# Fitting a minibinder to the helices of a bAvd-like protein

How can a small protein grip a surface where hydrophobic side chains sit among charges of both signs? Covering the oily groups also pulls water away from their charged neighbors, which then need suitable partners. That is the problem posed by the helical site on this target, a bAvd-like domain-containing protein from the Patescibacteria group.

The target sequence, which may be one domain of the protein: MPIIHCISILYKELYATADKFPKQHKLGIHAEILRQSLKILSLAVEAAFKSKFLKLPILEKLRIEIEILKHLVRTENELKIIDTKIYLRLSEQLVEISKMTSGWLKFITQKGV

The starting design, an 85-residue minibinder: DLSEEERKELEELLKELKKVLKKKYKKGEVERFFVALDLGNVLISIRFKKGKPIDKLAIEFDLKDEKKRKEAIEKVKEIIKEVKN

All structures and verdicts on binding here come from computation, and none has been tested by experiment.

At the start, the binder's first strand places Arg32, Phe34 and Asp38 against target Glu92, Ser91, Val95 and Lys70. Binder Leu39, in a loop, meets target Lys70, His71 and Arg74. On the second strand, Asn41 and Leu43 reach target Tyr87 and Leu88, while Lys56 on the third lies against target Thr84 and Lys85. Each variant makes one substitution in the best design so far and is compared with it.

## The first strand and the helix before it

What does Asp38Ile do on the binder's first strand? It is predicted to diminish binding sharply, and the starting design stays. Asp38 forms a salt bridge with target Lys70 and touches Val95, whereas the variant cannot be placed reliably on the target. Isoleucine might suit valine, but it probably leaves the lysine without a charge partner.

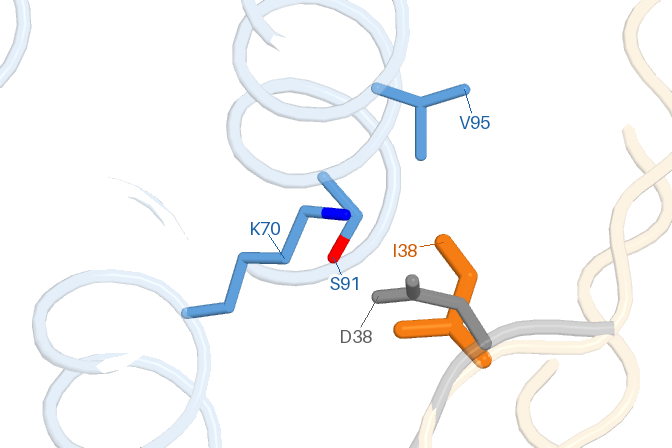
Asp38Ile laid onto the earlier pose, with the old side chain in gray, the new one in orange and target Lys70, Ser91 and Val95 in blue. These views use one predicted model apiece and draw its polar contacts as dashes; the text goes by what most predictions agree on, which may be fewer bonds.

How does Leu13Val, in the binder's first helix, fare? It outperforms in silico and is carried forward. Neither side chain keeps a steady hold on the target. Elsewhere, binder Lys56 stops resting against target Lys85, although binder Arg47 comes near that same positive charge. The smaller side chain may adjust the binder's fold, but the contacts give no clear explanation.

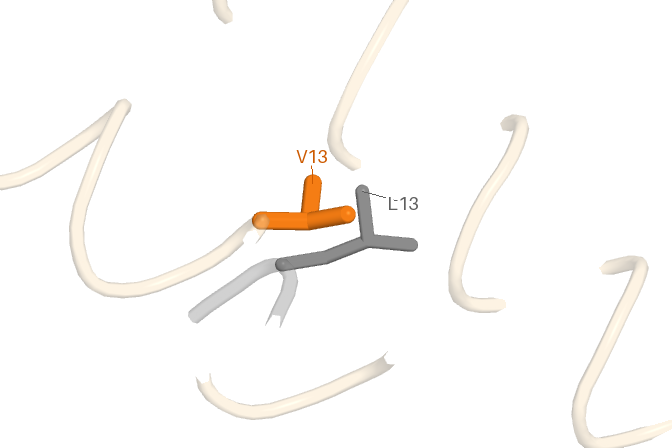
Leu13Val, with no target residue near enough to draw.

## The third strand and an outlying loop

What follows from Lys56Tyr on the third strand? The substitution is predicted to boost binding greatly and joins Val13 in the best design so far. Old and new side chains alike only graze target Leu88. Binder Arg47 is no longer close to target Lys85, and a hydrogen bond from binder Asn41 to target Arg74 disappears. Less positive charge around Lys85 may help, since no new grip by the ring accounts for the gain.

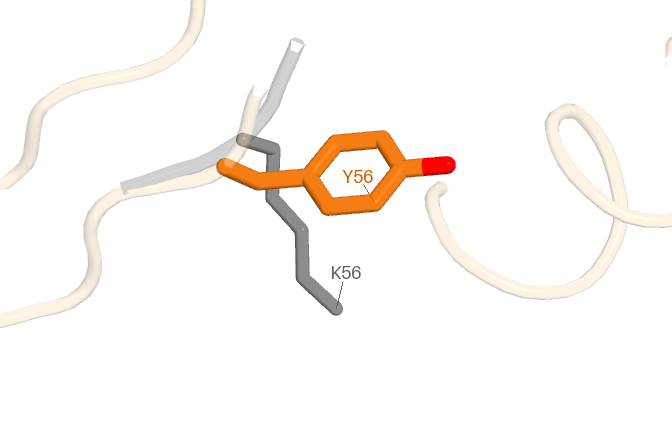
Lys56Tyr, with no target residue within drawing range.

Next door, what is the effect of Leu57Phe? The calculation strongly disfavors it, so leucine remains. Leu57 nestles against target Thr84 and Tyr87, but phenylalanine merely brushes Thr84 and Leu88. Binder Tyr56 and Ala58 pick up contacts while Asp55 loses target Leu88, suggesting that the strand shifts around a ring that fits poorly.

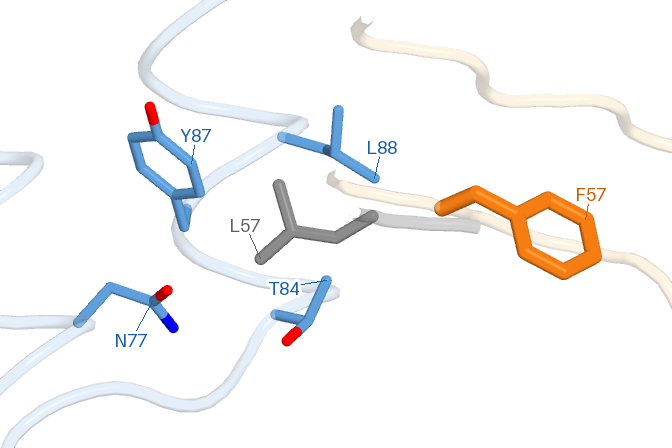
Leu57Phe beside target Asn77, Thr84, Tyr87 and Leu88.

What about Val30Ile, in a binder loop? It leaves predicted binding about the same and is not adopted. Neither residue makes a lasting contact with the target, so the extra methylene group presumably has nothing there to engage.

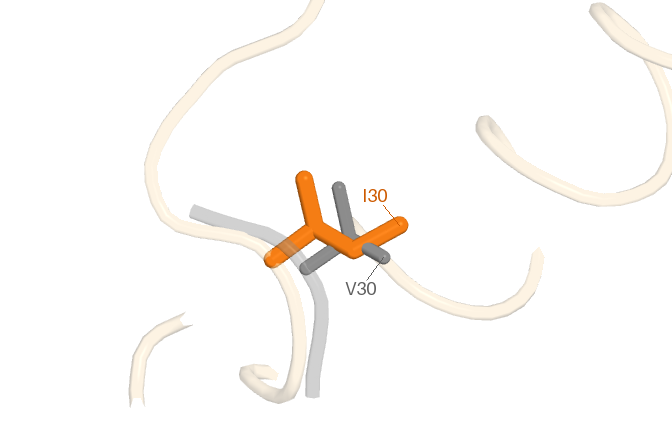
Val30Ile, with no target residue close enough to show.

## Facing target Lys70, Arg74 and Val95

How does the first strand respond to Asp38Lys? The variant underperforms badly in silico and is dropped. The aspartate's salt bridge to target Lys70 becomes impossible, and no dependable binding arrangement emerges. Lysine would bring like charges together, but neutral isoleucine fares poorly too, so the shared cause is probably the missing carboxylate.

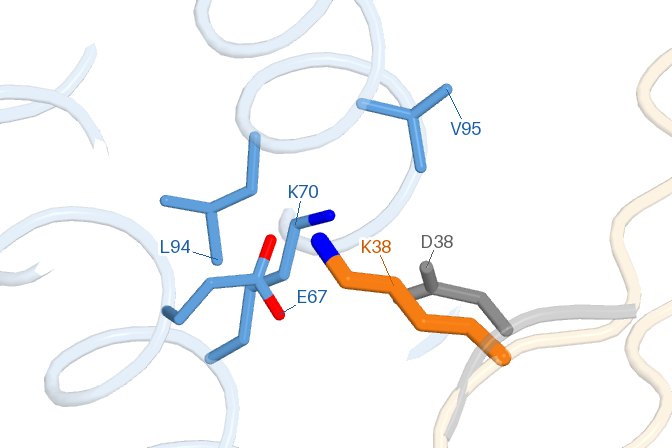
Asp38Lys laid onto the earlier pose, near target Glu67, Lys70, Leu94 and Val95.

What happens with Leu39Glu in the adjoining loop? Predicted binding falls steeply, and leucine is kept. Leu39 lies against target Lys70, His71 and Arg74, and its backbone hydrogen-bonds to Arg74. With glutamate, the position of the binder becomes uncertain. An acid looks natural among basic residues, but lysine and arginine also have long hydrocarbon stems, which leucine is well suited to cover.

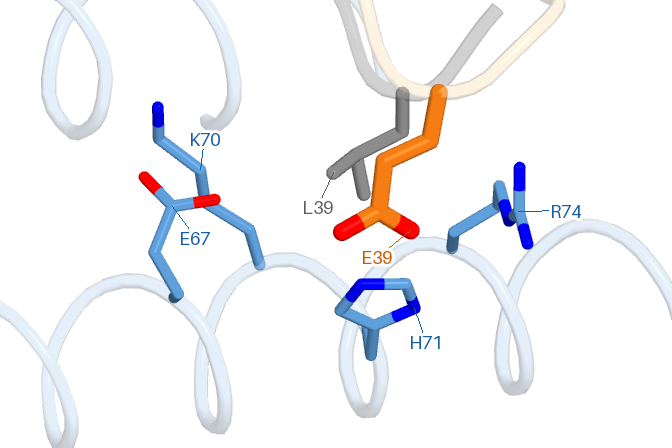
Leu39Glu laid onto the earlier pose, among target Glu67, Lys70, His71 and Arg74.

Back on the first strand, how does Phe34Leu compare? It is heavily disfavored by the calculation and set aside. The phenyl ring spans target Ser91, Glu92 and Val95, while leucine retains only Glu92. Being hydrophobic seems insufficient here without the ring's reach and flat face.

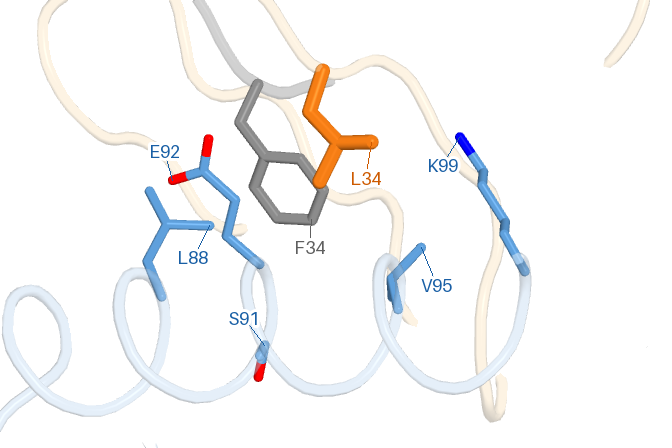
Phe34Leu with target Leu88, Ser91, Glu92, Val95 and Lys99.

And Phe34Tyr? This too is predicted to diminish binding greatly, so Phe34 stays. The contacts with target Ser91, Glu92 and Val95 give way to a complex that cannot be modelled with confidence. Tyrosine adds only a hydroxyl, which may lack room or a hydrogen-bond partner. Together with the leucine result, this suggests a close match to phenylalanine's shape.

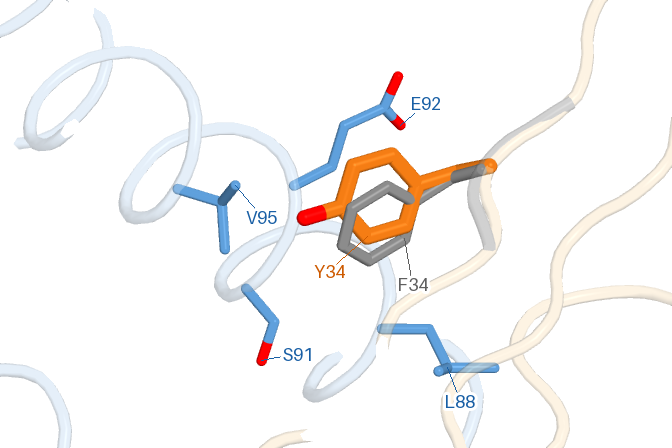
Phe34Tyr laid onto the earlier pose, facing target Leu88, Ser91, Glu92 and Val95.

## Around target Tyr87 and Leu88

What comes of Asp55Leu on the third strand? It underperforms by a wide margin in silico and is not retained. Asp55 rests against target Leu88, yet the more hydrophobic leucine finds no consistent contact. Binder Ser45 and Leu57 lose their holds on Leu88 and Tyr87, and the salt bridge from binder Glu60 to target Arg74 breaks. New contacts from binder Tyr56 and Ala58 apparently do not compensate. The aspartate may help set the strand's position.

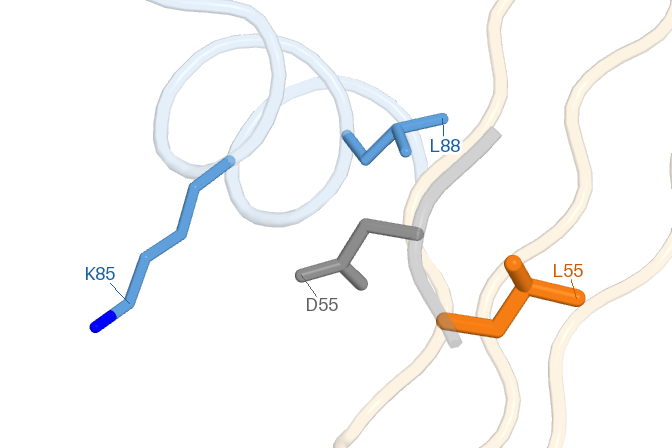
Asp55Leu near target Lys85 and Leu88.

How is Tyr56Asp, one residue along, judged? The calculation strongly disfavors it, and tyrosine stays. Aspartate sits more fully against target Leu88 than tyrosine does, and binder Ala58 reaches target Tyr87. However, binder Ser45 and Asp55 lose Leu88, and Leu57 loses Tyr87. Tyrosine does better than either charge tried here, perhaps because it favors strand structure and keeps its neighbors aligned.

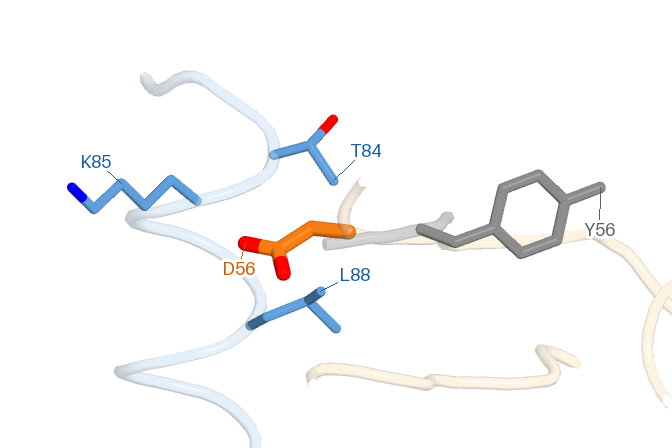
Tyr56Asp alongside target Thr84, Lys85 and Leu88.

On the second strand, what does Leu43Arg bring? It is predicted to diminish binding severely and is discarded. Leu43 fits against target Tyr87 and Leu88, whereas the arginine variant has no trustworthy placement. A long, charged side chain is probably costly to bury against this hydrophobic pair.

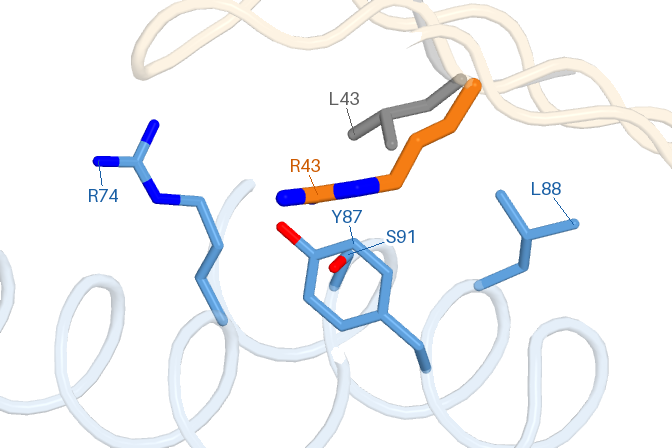
Leu43Arg laid onto the earlier pose, by target Arg74, Tyr87, Leu88 and Ser91.

Where does the neighboring Ile44Trp lead? The variant falls far behind in silico, so isoleucine remains. Both side chains just skim target Leu88. Binder Tyr56 gains target Arg89, but Phe34 loses target Ser91, and Ser45 and Asp55 lose Leu88. Adjacent strand residues point to opposite faces, so the bulky indole may disturb the binder's own packing.

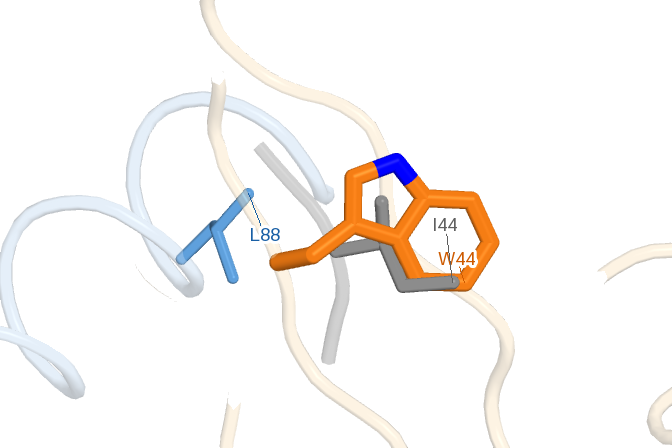
Ile44Trp with target Leu88.

## The charged and polar rim

What does Glu60Arg do in the binder's second helix? It is strongly disfavored by the calculation and left behind. Glu60 forms a salt bridge with target Arg74. Arginine instead hydrogen-bonds to target Asn77 and leans on Tyr87, while binder Tyr56 gains target Lys85. Meanwhile binder Asn41 and Leu57 lose Tyr87, and Asp55 loses Leu88. The new interactions seem a poor exchange for the charge pair and these contacts.

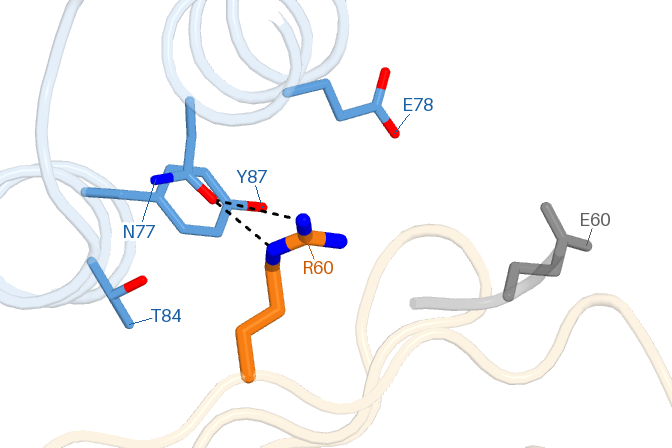
Glu60Arg with the old binder laid onto the new pose, near target Asn77, Glu78, Thr84 and Tyr87.

Returning to the loop, how does Leu39Asn perform? It is predicted to diminish binding drastically, and Leu39 stays. Leucine covers target Lys70, His71 and Arg74, but with asparagine the calculation finds no convincing fit. Since this neutral amide and the charged glutamate both do badly, the loss of hydrophobic surface is the likely common cause.

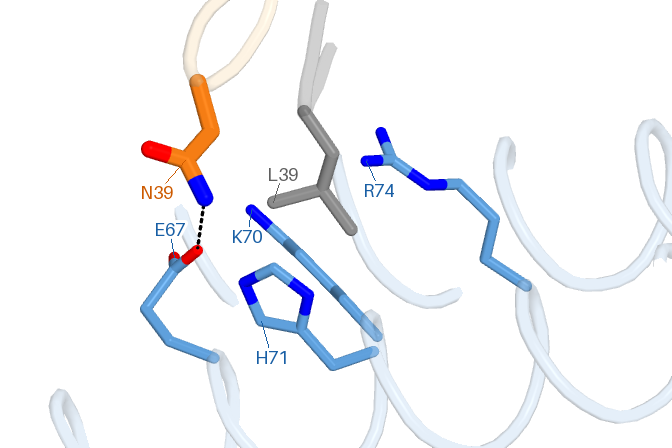
Leu39Asn among target Glu67, Lys70, His71 and Arg74.

What is the result of Arg32Glu on the first strand? It underperforms greatly in silico and is not kept. Arg32 forms a salt bridge with target Glu92, while glutamate holds no regular contact and would be expected to repel it. Binder Asp38 also ends up near the like charge of target Glu67, and Leu39, Asp55 and Leu57 each lose contact with a target partner. A new hydrogen bond from binder Asn41 to target Arg74 and a contact from Tyr56 to target Lys85 apparently cannot offset this.

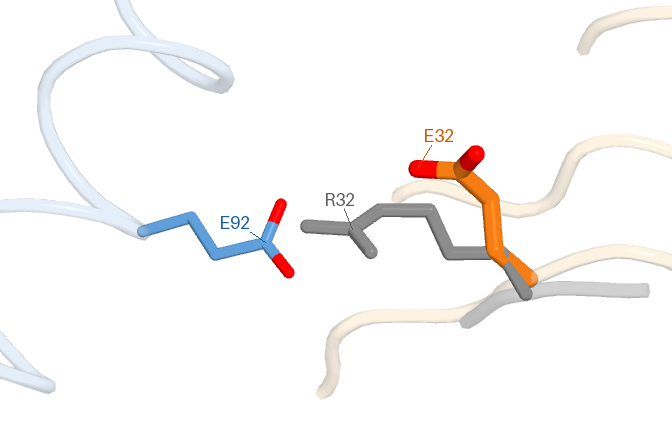
Arg32Glu with target Glu92.

## The third strand beside target Thr84

How does Leu57Ile compare with the best design so far? The calculation disfavors it by a large margin, so it is not adopted. Isoleucine gives up leucine's contacts with target Thr84 and Tyr87 and only grazes Leu88. Binder Asn41 also loses its hydrogen bond to Tyr87. The two side chains are isomers, so where they branch appears to matter.

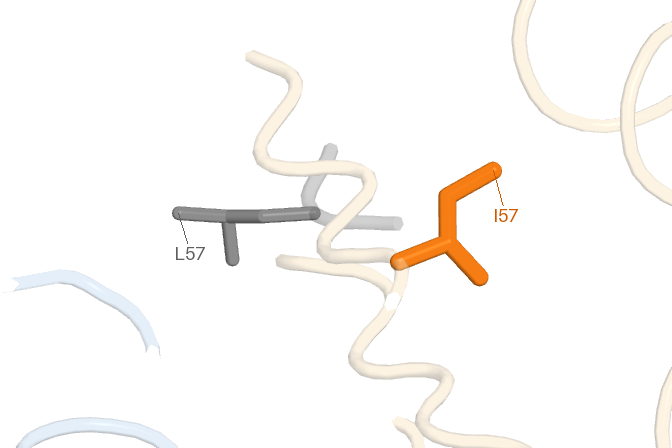
Leu57Ile with the old binder laid onto the new pose and no target residue near enough to draw.

What about Leu57Trp? Predicted binding drops sharply, and leucine is retained. Tryptophan loses target Thr84 and Tyr87 and makes only glancing contact with Leu88. Binder Ala58 reaches Tyr87 instead, while Asp55 loses Leu88. As with phenylalanine, the ring seems unable to sit where leucine does.

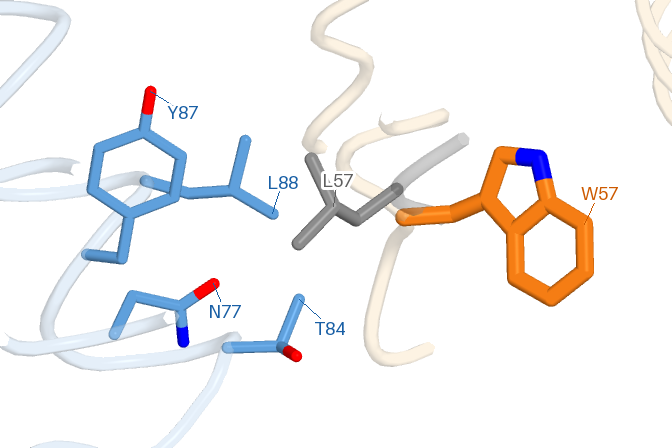
Leu57Trp beside target Asn77, Thr84, Tyr87 and Leu88.

And how does Leu57Tyr fare? It substantially underperforms in silico and is not carried forward. Tyrosine also forfeits target Thr84 and Tyr87, just brushing Leu88. Binder Tyr56 gains target Lys85 and Leu88, but Ser45 and Asp55 lose Leu88, and Glu60 loses its salt bridge to target Arg74. Every replacement tried here gives up contact with Tyr87, which points to a need for leucine's particular shape.

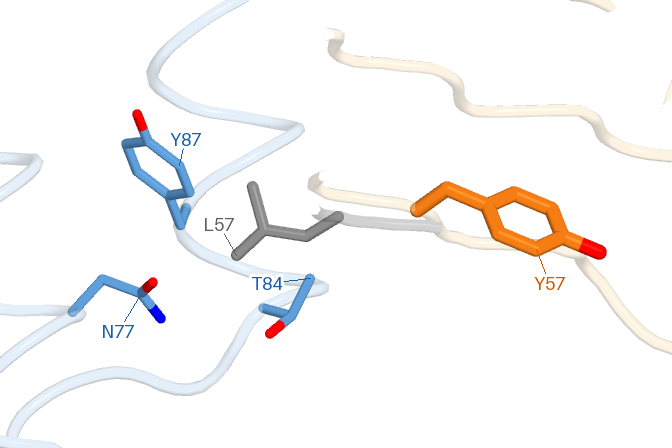
Leu57Tyr beside target Asn77, Thr84 and Tyr87.

## The assembled interface

The best design overall carries Leu13Val and Lys56Tyr. It far outperforms the starting design in silico, and its interface is predicted with confidence.

Its sequence: DLSEEERKELEEVLKELKKVLKKKYKKGEVERFFVALDLGNVLISIRFKKGKPIDYLAIEFDLKDEKKRKEAIEKVKEIIKEVKN

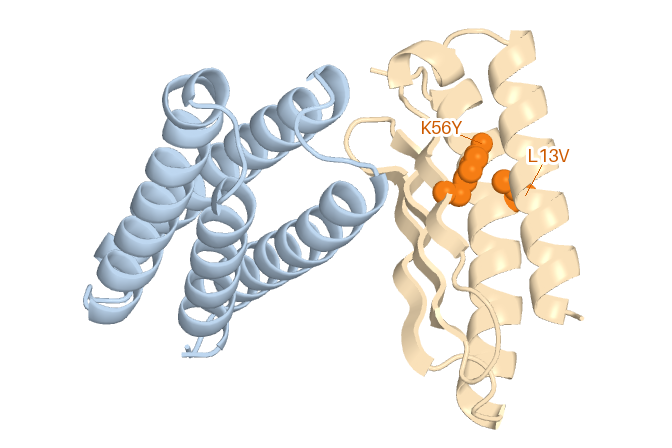
The whole final complex, with the target in pale blue, the binder in pale orange and the side chains that differ from the start as orange spheres.

The predictions favor closely fitted hydrophobic side chains: binder Phe34 across target Ser91, Glu92 and Val95, Leu39 along Lys70, His71 and Arg74, Leu43 against Tyr87 and Leu88, and Leu57 against Thr84 and Tyr87. They also favor complementary charges, pairing binder Arg32 with target Glu92, Asp38 with Lys70 and Glu60 with Arg74. Binder Asp55 and Ser45 help cover target Leu88, and Asn41 hydrogen-bonds to Tyr87, although neither Ser45 nor Asn41 is varied here. Val13 and Tyr56 are preferred despite little or no direct contact, so they probably act indirectly.

The calculations argue against removing or reversing the paired charges, putting polar side chains at binder positions 39 and 43, placing a charge at 56, or adding bulk at 44 and 55. They also disfavor seemingly conservative swaps at 34 and 57, where this target appears to want a specific shape as well as a hydrophobic surface.